User: The target is a polymerase nucleotidyl transferase domain-containing protein from Hymenobacter.

Target sequence: MITEEQIQAIVQRIVAGYQPDRIILFGSYAYGTPTEDSDLDLLVIKAGIGPERAERAIAVRRLLRGAGAPMDILVRTPTEVATAAAVRFTIEAQALNEGRILYAAA

Starting minibinder sequence: MTDEEFYELLEEILRFLDVEFNELKKAVHEKFPQLSEKDKITADVLIEQIRDLIKIQYIDPEFNKLDNQ

In silico complex, binder last:
């Protein structure tokens, strides 16, 4: 099971190295019942990044090497989140409505 | 394989998935040319939702070694 201390350490690594606008916890740790097999599901929102989703994920995953937790990290722009949320029944819609905000830039 | 080779392989697989999912979006647009621009956006979002269901868990060789020694 991933602890709150581990979650905060992961958030701090992402903030320091990637400087996102927001980080939102979704999935089992936010609104389900996590198990030992559950991933930490993070939606990382940052304006002005390039369109290649793999490059975004690679950049963040490199910051988290050795963090010791199973994670699933989605990296999106604010516009991408808004577009997906308008479609309904999307991960982004649920994360915005029910997710736990772990970080928001001032 | 070394840890470095493992990470390089993972990163290349992630890049390959970008290529394949972009080709899928194009194929859907070509197969259904009557879709409005709004509906093409909806189709792209649905494809990305399907992609996001494939949990690409962070696979870290150090993580696996830390479970039990």
């Amino acid at each position: 099971m991933i602890t709150e201390e581990q979650i905060q350490a992961i958030v701090q690594r992402i903030v320091a190295g990637y400087q996102p606008d927001r980080i939102i916890l979704f999935g089992s740790y936010a609104y389900g019942t996590p198990t030992e097999d559950s991933d930490l599901d993070l939606l990382v929102i940052k304006a002005g990044i390039g369109p290649e989703r793999a490059e975004r994920a690679i950049a963040v995953r490199r910051l988290l090497r050795g963090a010791g937790a199973p994670m699933d990290i989605l990296v999106r722009t604010p516009t991408e989140v808004a577009t997906a949320a308008a479609v309904r029944f999307t991960i982004e819609a649920q994360a915005l409505n029910e997710g736990r905000i772990l970080y928001a830039a001032a | 394989m070394t840890d470095e080779e493992f990470y390089e392989l993972l990163e290349e697989i992630l890049r390959f998935l970008d290529v394949e999912f972009n080709e899928l979006k194009k194929a859907v647009h070509e197969k259904f040319p009557q879709l409005s621009e709004k509906d093409k956006i909806t189709a792209d979002v649905l494809i990305e939702q399907i992609r996001d269901l494939i949990k690409i868990q962070y696979i870290d060789p150090e993580f696996n070694k830390l479970d039990n020694q």

Advisor: All structures and binding effects described here are predictions, not measurements.

User: What does E11A, in the binder's first helix, do?

Advisor: Predicted affinity rises sharply, making this the best design so far. Glu11 forms salt bridges with the target's Arg62 and Arg65 and rests against its Ile58; alanine keeps only the Ile58 contact. The binder also shifts: its Glu8 pairs with target Arg62, its Leu14 meets target Ala54, and its Lys55 trades a salt bridge with target Asp41 for a hydrogen bond to the backbone of target Ile73. The gain may come from this repositioning more than from alanine itself.

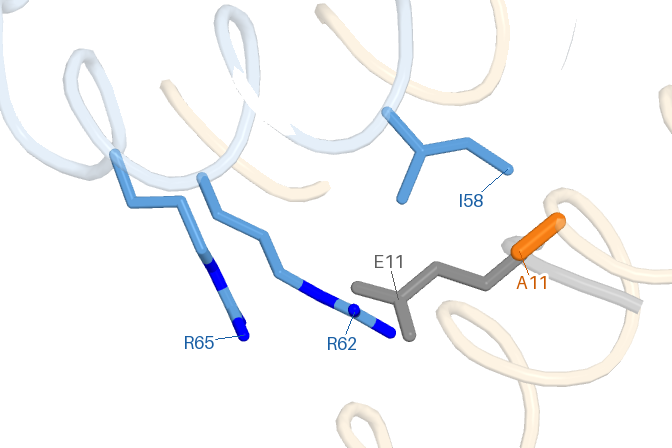
E11A is shown with the old side chain in gray, the new one in orange, and target Ile58, Arg62 and Arg65 in blue. Here and below, any dashes link polar atoms that lie close in one sampled model; a bond that most other predictions lack is treated as absent in the text.

User: Keeping Ala11, what about Y7R in the same helix?

Advisor: Predicted binding is essentially unchanged, so Tyr7 stays. Arginine lies against target Arg65 as tyrosine does, but brings two positive charges together, and the binder's Glu8 and Asp67 lose salt bridges. The contacts don't explain why this costs so little.

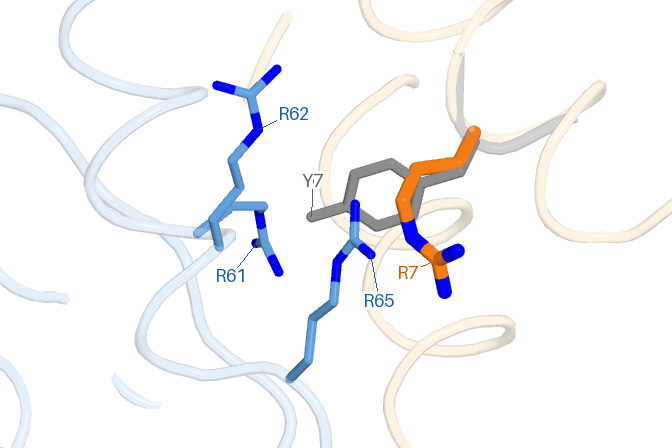
Y7R is shown with target Arg61, Arg62 and Arg65.

User: How does D18E+K25E+R51E+F63L fare?

Advisor: This design is predicted to bind more tightly, and all four changes carry forward. In the first helix, Glu18 keeps aspartate's hydrogen bonds to the backbone of target Arg53 and Ala54 and now lies against target Glu52 and Arg53. The binder's Asn22 gains a hydrogen bond to that arginine, while position 25 has no stable contact before or after.

In the second helix, Glu51 replaces a likely repulsion from target Arg76 with a salt bridge to target Arg53, and Leu63 takes over phenylalanine's contact with target Arg61. A better fit around Arg53 is plausible, but this design cannot credit any single change.

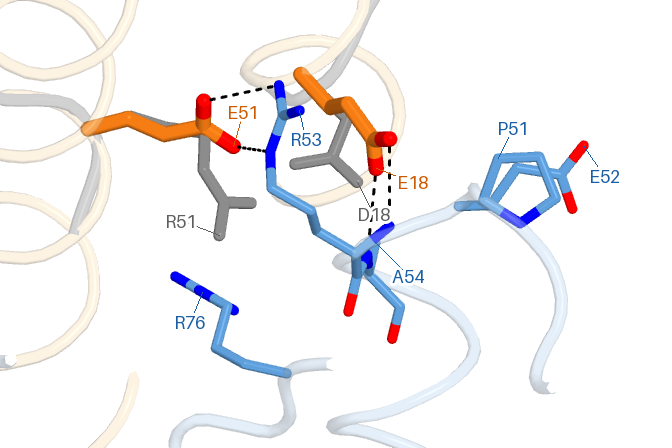
D18E and R51E are shown with target Glu52, Arg53, Ala54 and Arg76.

User: What happens with A11M+R15A+N22H+E48R on top of that?

Advisor: Predicted affinity falls, and the changes are dropped. Met11 touches target Ile58 just as alanine does, but Ala15 loses the salt bridge to target Glu55, and His22 loses the hydrogen bond to target Arg53. Arg48 puts a positive charge beside that arginine, where Glu48 forms a salt bridge. The charge reversal is a reasonable suspect, though it is not isolated.

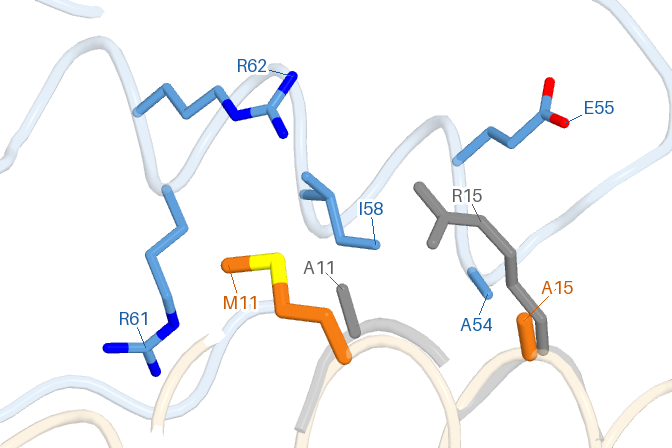
R15A and A11M are shown with target Ala54, Glu55, Ile58 and Arg62.

User: And L46M, in the second helix?

Advisor: Predicted affinity holds about level, and Leu46 remains. Leucine sits against target Val87, whereas methionine only grazes it, suggesting that this hydrophobic contact has some slack.

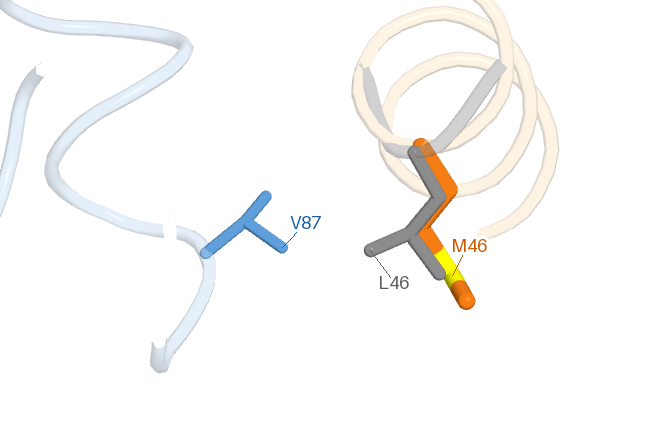
L46M is shown with target Val87.

User: What if E18D restores the starting residue there?

Advisor: Predicted binding is reduced, so Glu18 is kept. The shorter aspartate still hydrogen-bonds to the backbone of target Arg53 and Ala54, and even adds a salt bridge to Arg53. However, it no longer touches target Glu52, and the binder's Asn22 loses its hydrogen bond. This isolates a benefit from glutamate, perhaps because its extra methylene gives a better reach.

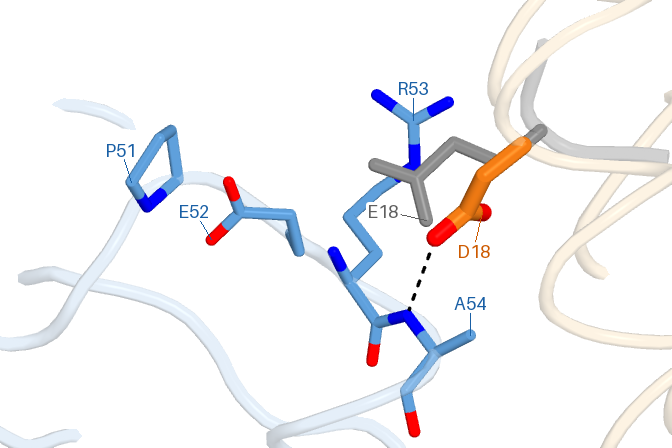
E18D is shown with target Pro51, Glu52, Arg53 and Ala54.

User: What does R15T do in the first helix?

Advisor: It leaves predicted binding about the same and is not adopted. Threonine gives up arginine's packing and salt bridge with target Glu55 and just brushes target Ala54. A new contact between binder Leu14 and target Ile58 may compensate. The binder's Asn22 loses its hydrogen bond here too, so that loss alone probably doesn't explain E18D.

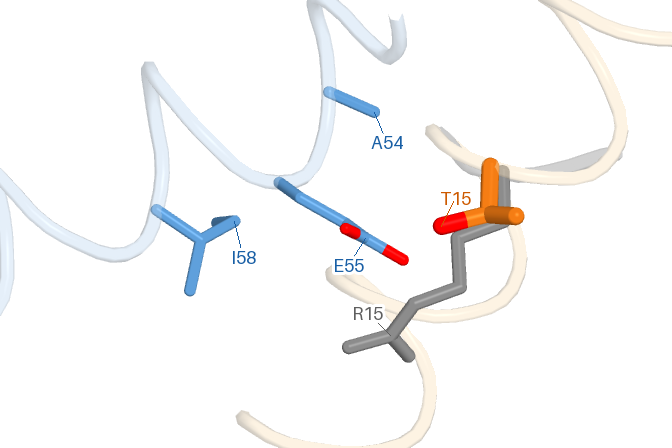
R15T is shown with target Ala54, Glu55 and Ile58.

User: How about L63T, toward the end of the second helix?

Advisor: This change is predicted to destabilize the complex greatly, so Leu63 stays. Leucine lies against target Arg61, while threonine scarcely reaches target Gly68. The binder shifts, losing the hydrogen bond from its Lys55 to target Ile73 and the salt bridge from its Asp60 to target Arg61. Threonine is smaller, more polar and less suited to a helix, any of which could unsettle this end.

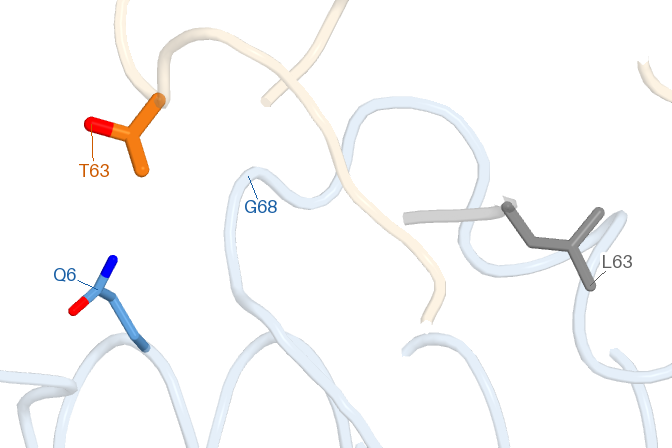
L63T is shown with target Gln6 and Gly68, with the old binder laid onto the new pose.

User: What comes of E18D+V45L+Q49W+N68F?

Advisor: Predicted affinity decreases steeply, and none of these is kept. The binder cannot be placed reliably, so only the old contacts can be described. Besides shortening Glu18, the design alters three second-helix residues. Val45 nestles against target Thr83, Ala84 and Val87; Gln49 hydrogen-bonds to target Ile91 and Glu92; and Asn68 bonds to the backbone of target Gly68 and Ala69. Bulkier replacements could disrupt any of these sites.

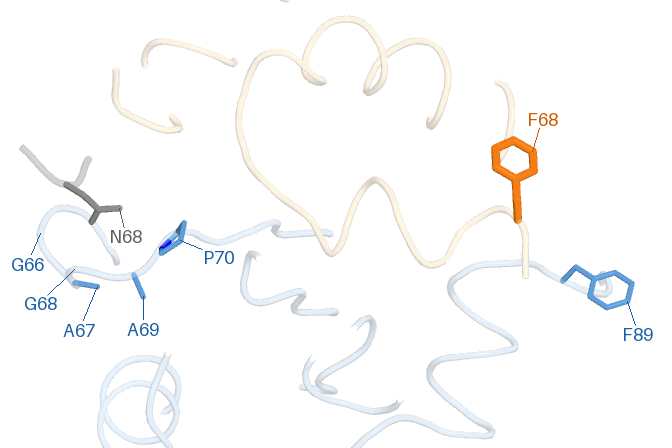
N68F is shown with target Gly68, Ala69 and Pro70, with the variant laid onto the earlier design's pose.

User: And V45L by itself?

Advisor: The design is predicted to bind more weakly, so Val45 remains. Leucine touches the same target residues, Thr83, Ala84 and Val87, so the contacts offer no clear explanation. The more compact valine may simply fit this surface better.

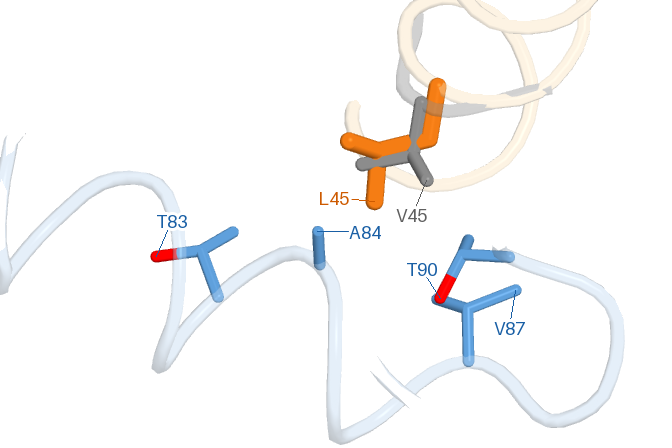
V45L is shown with target Thr83, Ala84, Val87 and Thr90.

User: What is the effect of Y7F?

Advisor: Predicted affinity hardly moves, and Tyr7 is retained. Without the hydroxyl, the ring contacts target Arg61 and Arg62 as well as Arg65. The binder's Asp3 gains a salt bridge while its Glu4 and Glu8 lose theirs, and its Leu63 leaves target Arg61. These gains and losses may roughly cancel.

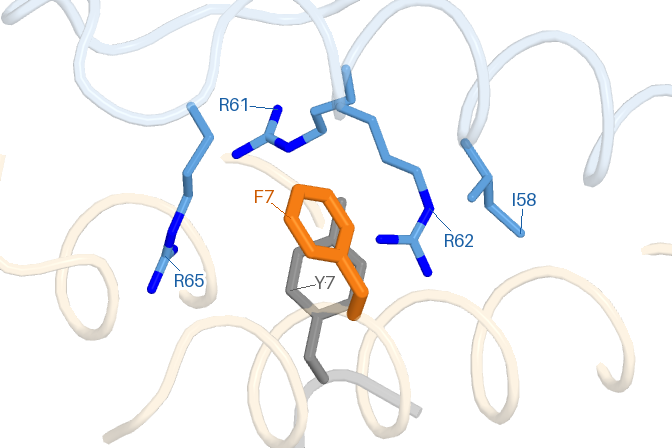
Y7F is shown with target Ile58, Arg61, Arg62 and Arg65.

User: What about D67R, near the binder's C-terminus?

Advisor: Predicted affinity decreases, so Asp67 stays. Aspartate forms salt bridges with target Arg61 and Arg65, and its backbone bonds to that of target Gly66. Arginine makes no lasting contact, and the binder's neighboring Asn68 also lets go of target Gly68 and Ala69. The positive patch probably repels the new charge.

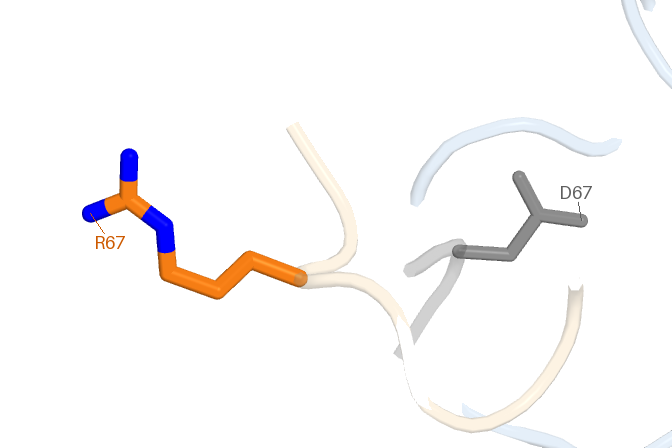
D67R is shown with the old binder laid onto the new pose and no target residue near enough to draw.

User: How does E18Y turn out?

Advisor: It is predicted to destabilize the complex and is set aside. Tyrosine lies along target Pro51, Glu52 and Arg53 and bonds to the Pro51 backbone, but glutamate's hydrogen bonds to the backbone of target Arg53 and Ala54 disappear, as does the bond from binder Asn22. Together with E18D, this suggests that both the carboxylate and its reach matter.

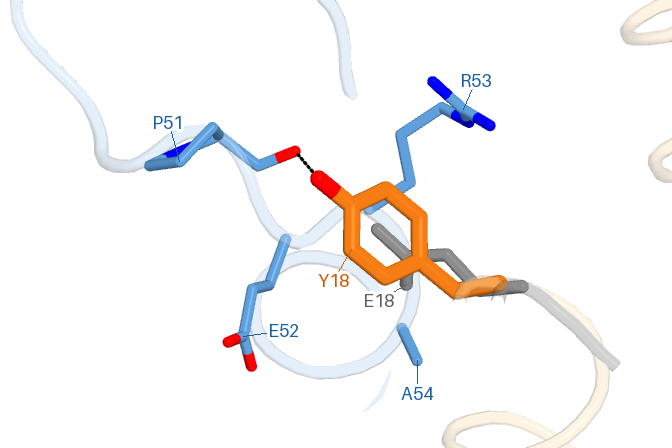
E18Y is shown with target Pro51, Glu52, Arg53 and Ala54.

User: What does Q49W do alone?

Advisor: Predicted binding is greatly reduced, so Gln49 is kept. Glutamine rests against target Thr90 and hydrogen-bonds to the target's Ile91 backbone and Glu92. With tryptophan, no reliable bound arrangement emerges; presumably the large ring cannot reproduce the amide's fit and bonding. This change could by itself account for the result of E18D+V45L+Q49W+N68F, leaving the effect of N68F unknown.

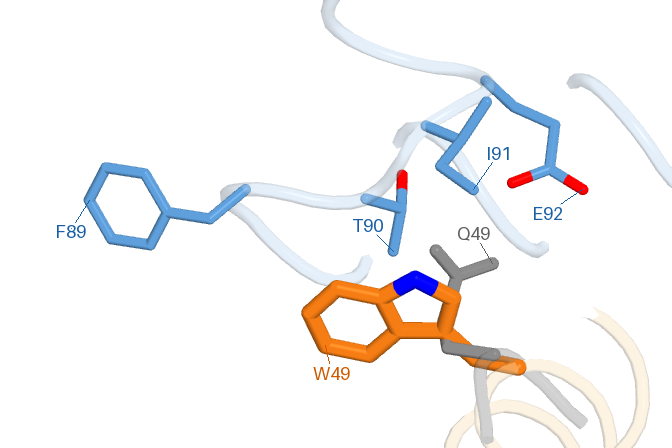
Q49W is shown with target Phe89, Thr90, Ile91 and Glu92.

User: What if A11E puts the starting glutamate back?

Advisor: Predicted affinity increases, and this becomes the best design so far. Glu11 keeps alanine's contact with target Ile58 and takes over the salt bridge to target Arg62 from binder Glu8. The binder's Arg15 also regains contact with target Ile58. Since the opposite change helps the starting design, the preference here appears to depend on the rest of the binder and how it sits.

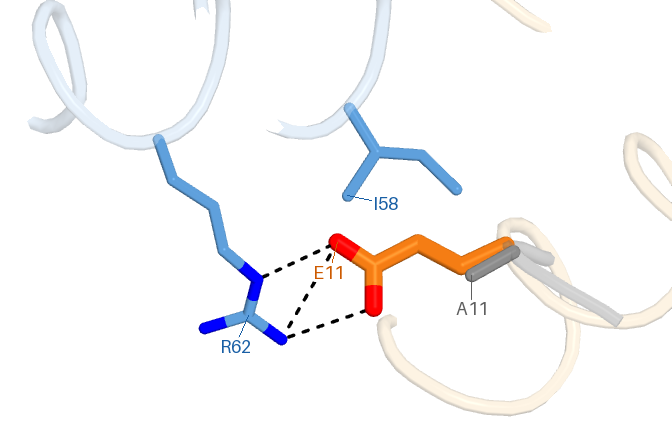
A11E is shown with target Ile58 and Arg62.

User: With Glu11 in place, how does E4N+Y7K+L46I+K55R do?

Advisor: It is predicted to bind far more weakly and is discarded. Asn4 loses glutamate's salt bridge to target Arg65, and Lys7 replaces ring packing on that arginine with a like charge. Ile46 makes only glancing contact with target Val87, while Arg55 preserves lysine's bond to the backbone of target Ile73. The binder's Arg15 and Asp60 also lose packing. Poorer charge matching around target Arg65 may contribute, but Y7R is tolerated in an earlier design, and no change here is isolated.

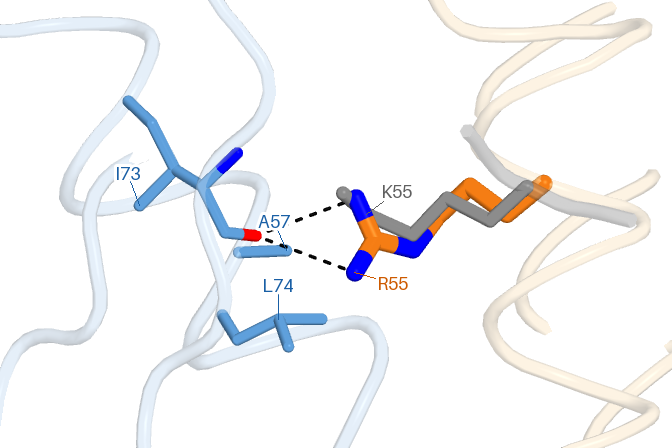
K55R is shown with target Ala57, Ile73 and Leu74.

User: Which design is best overall?

Advisor: It is the one produced by A11E. With position 11 restored, it differs from the start by D18E+K25E+R51E+F63L. Its interface is modelled with confidence, and it is predicted to bind far more tightly than the starting design.

Final sequence: MTDEEFYELLEEILRFLEVEFNELEKAVHEKFPQLSEKDKITADVLIEQIEDLIKIQYIDPELNKLDNQ

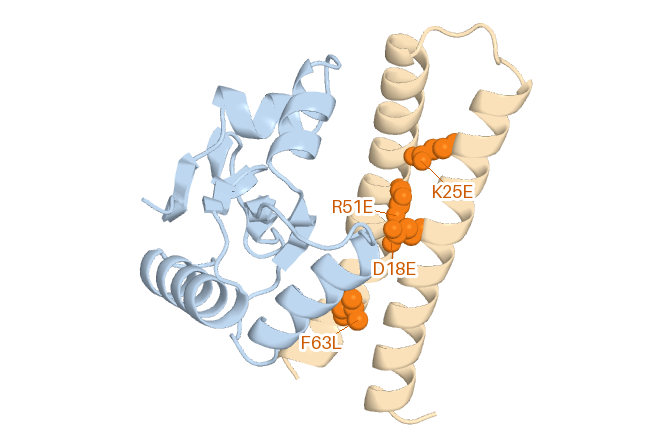
The final complex is shown with the target in pale blue, the binder in pale orange, and side chains that differ from the start as orange spheres.

User: What does this target want from a binder?

Advisor: The predictions favor acidic side chains facing the target's arginines: binder Glu48 and Glu51 at Arg53, Glu11 at Arg62, Asp60 and Asp67 at Arg61, and Glu4 and Asp67 at Arg65. Single changes support Asp67 and, depending on context, Glu11; the others rest on contacts or combined changes. At binder position 18, glutamate bonds to the target backbone and is preferred over aspartate or tyrosine.

Along the binder's second helix, they favor a compact valine at 45, a hydrogen-bonding glutamine at 49 and a sizable hydrophobic residue such as leucine at 63. Positions 7, 15 and 46 tolerate the single replacements tried. The predictions argue most strongly against tryptophan at 49 and threonine at 63, and also against leucine at 45 and reversing an acidic residue's charge beside the target's arginines, as at 67.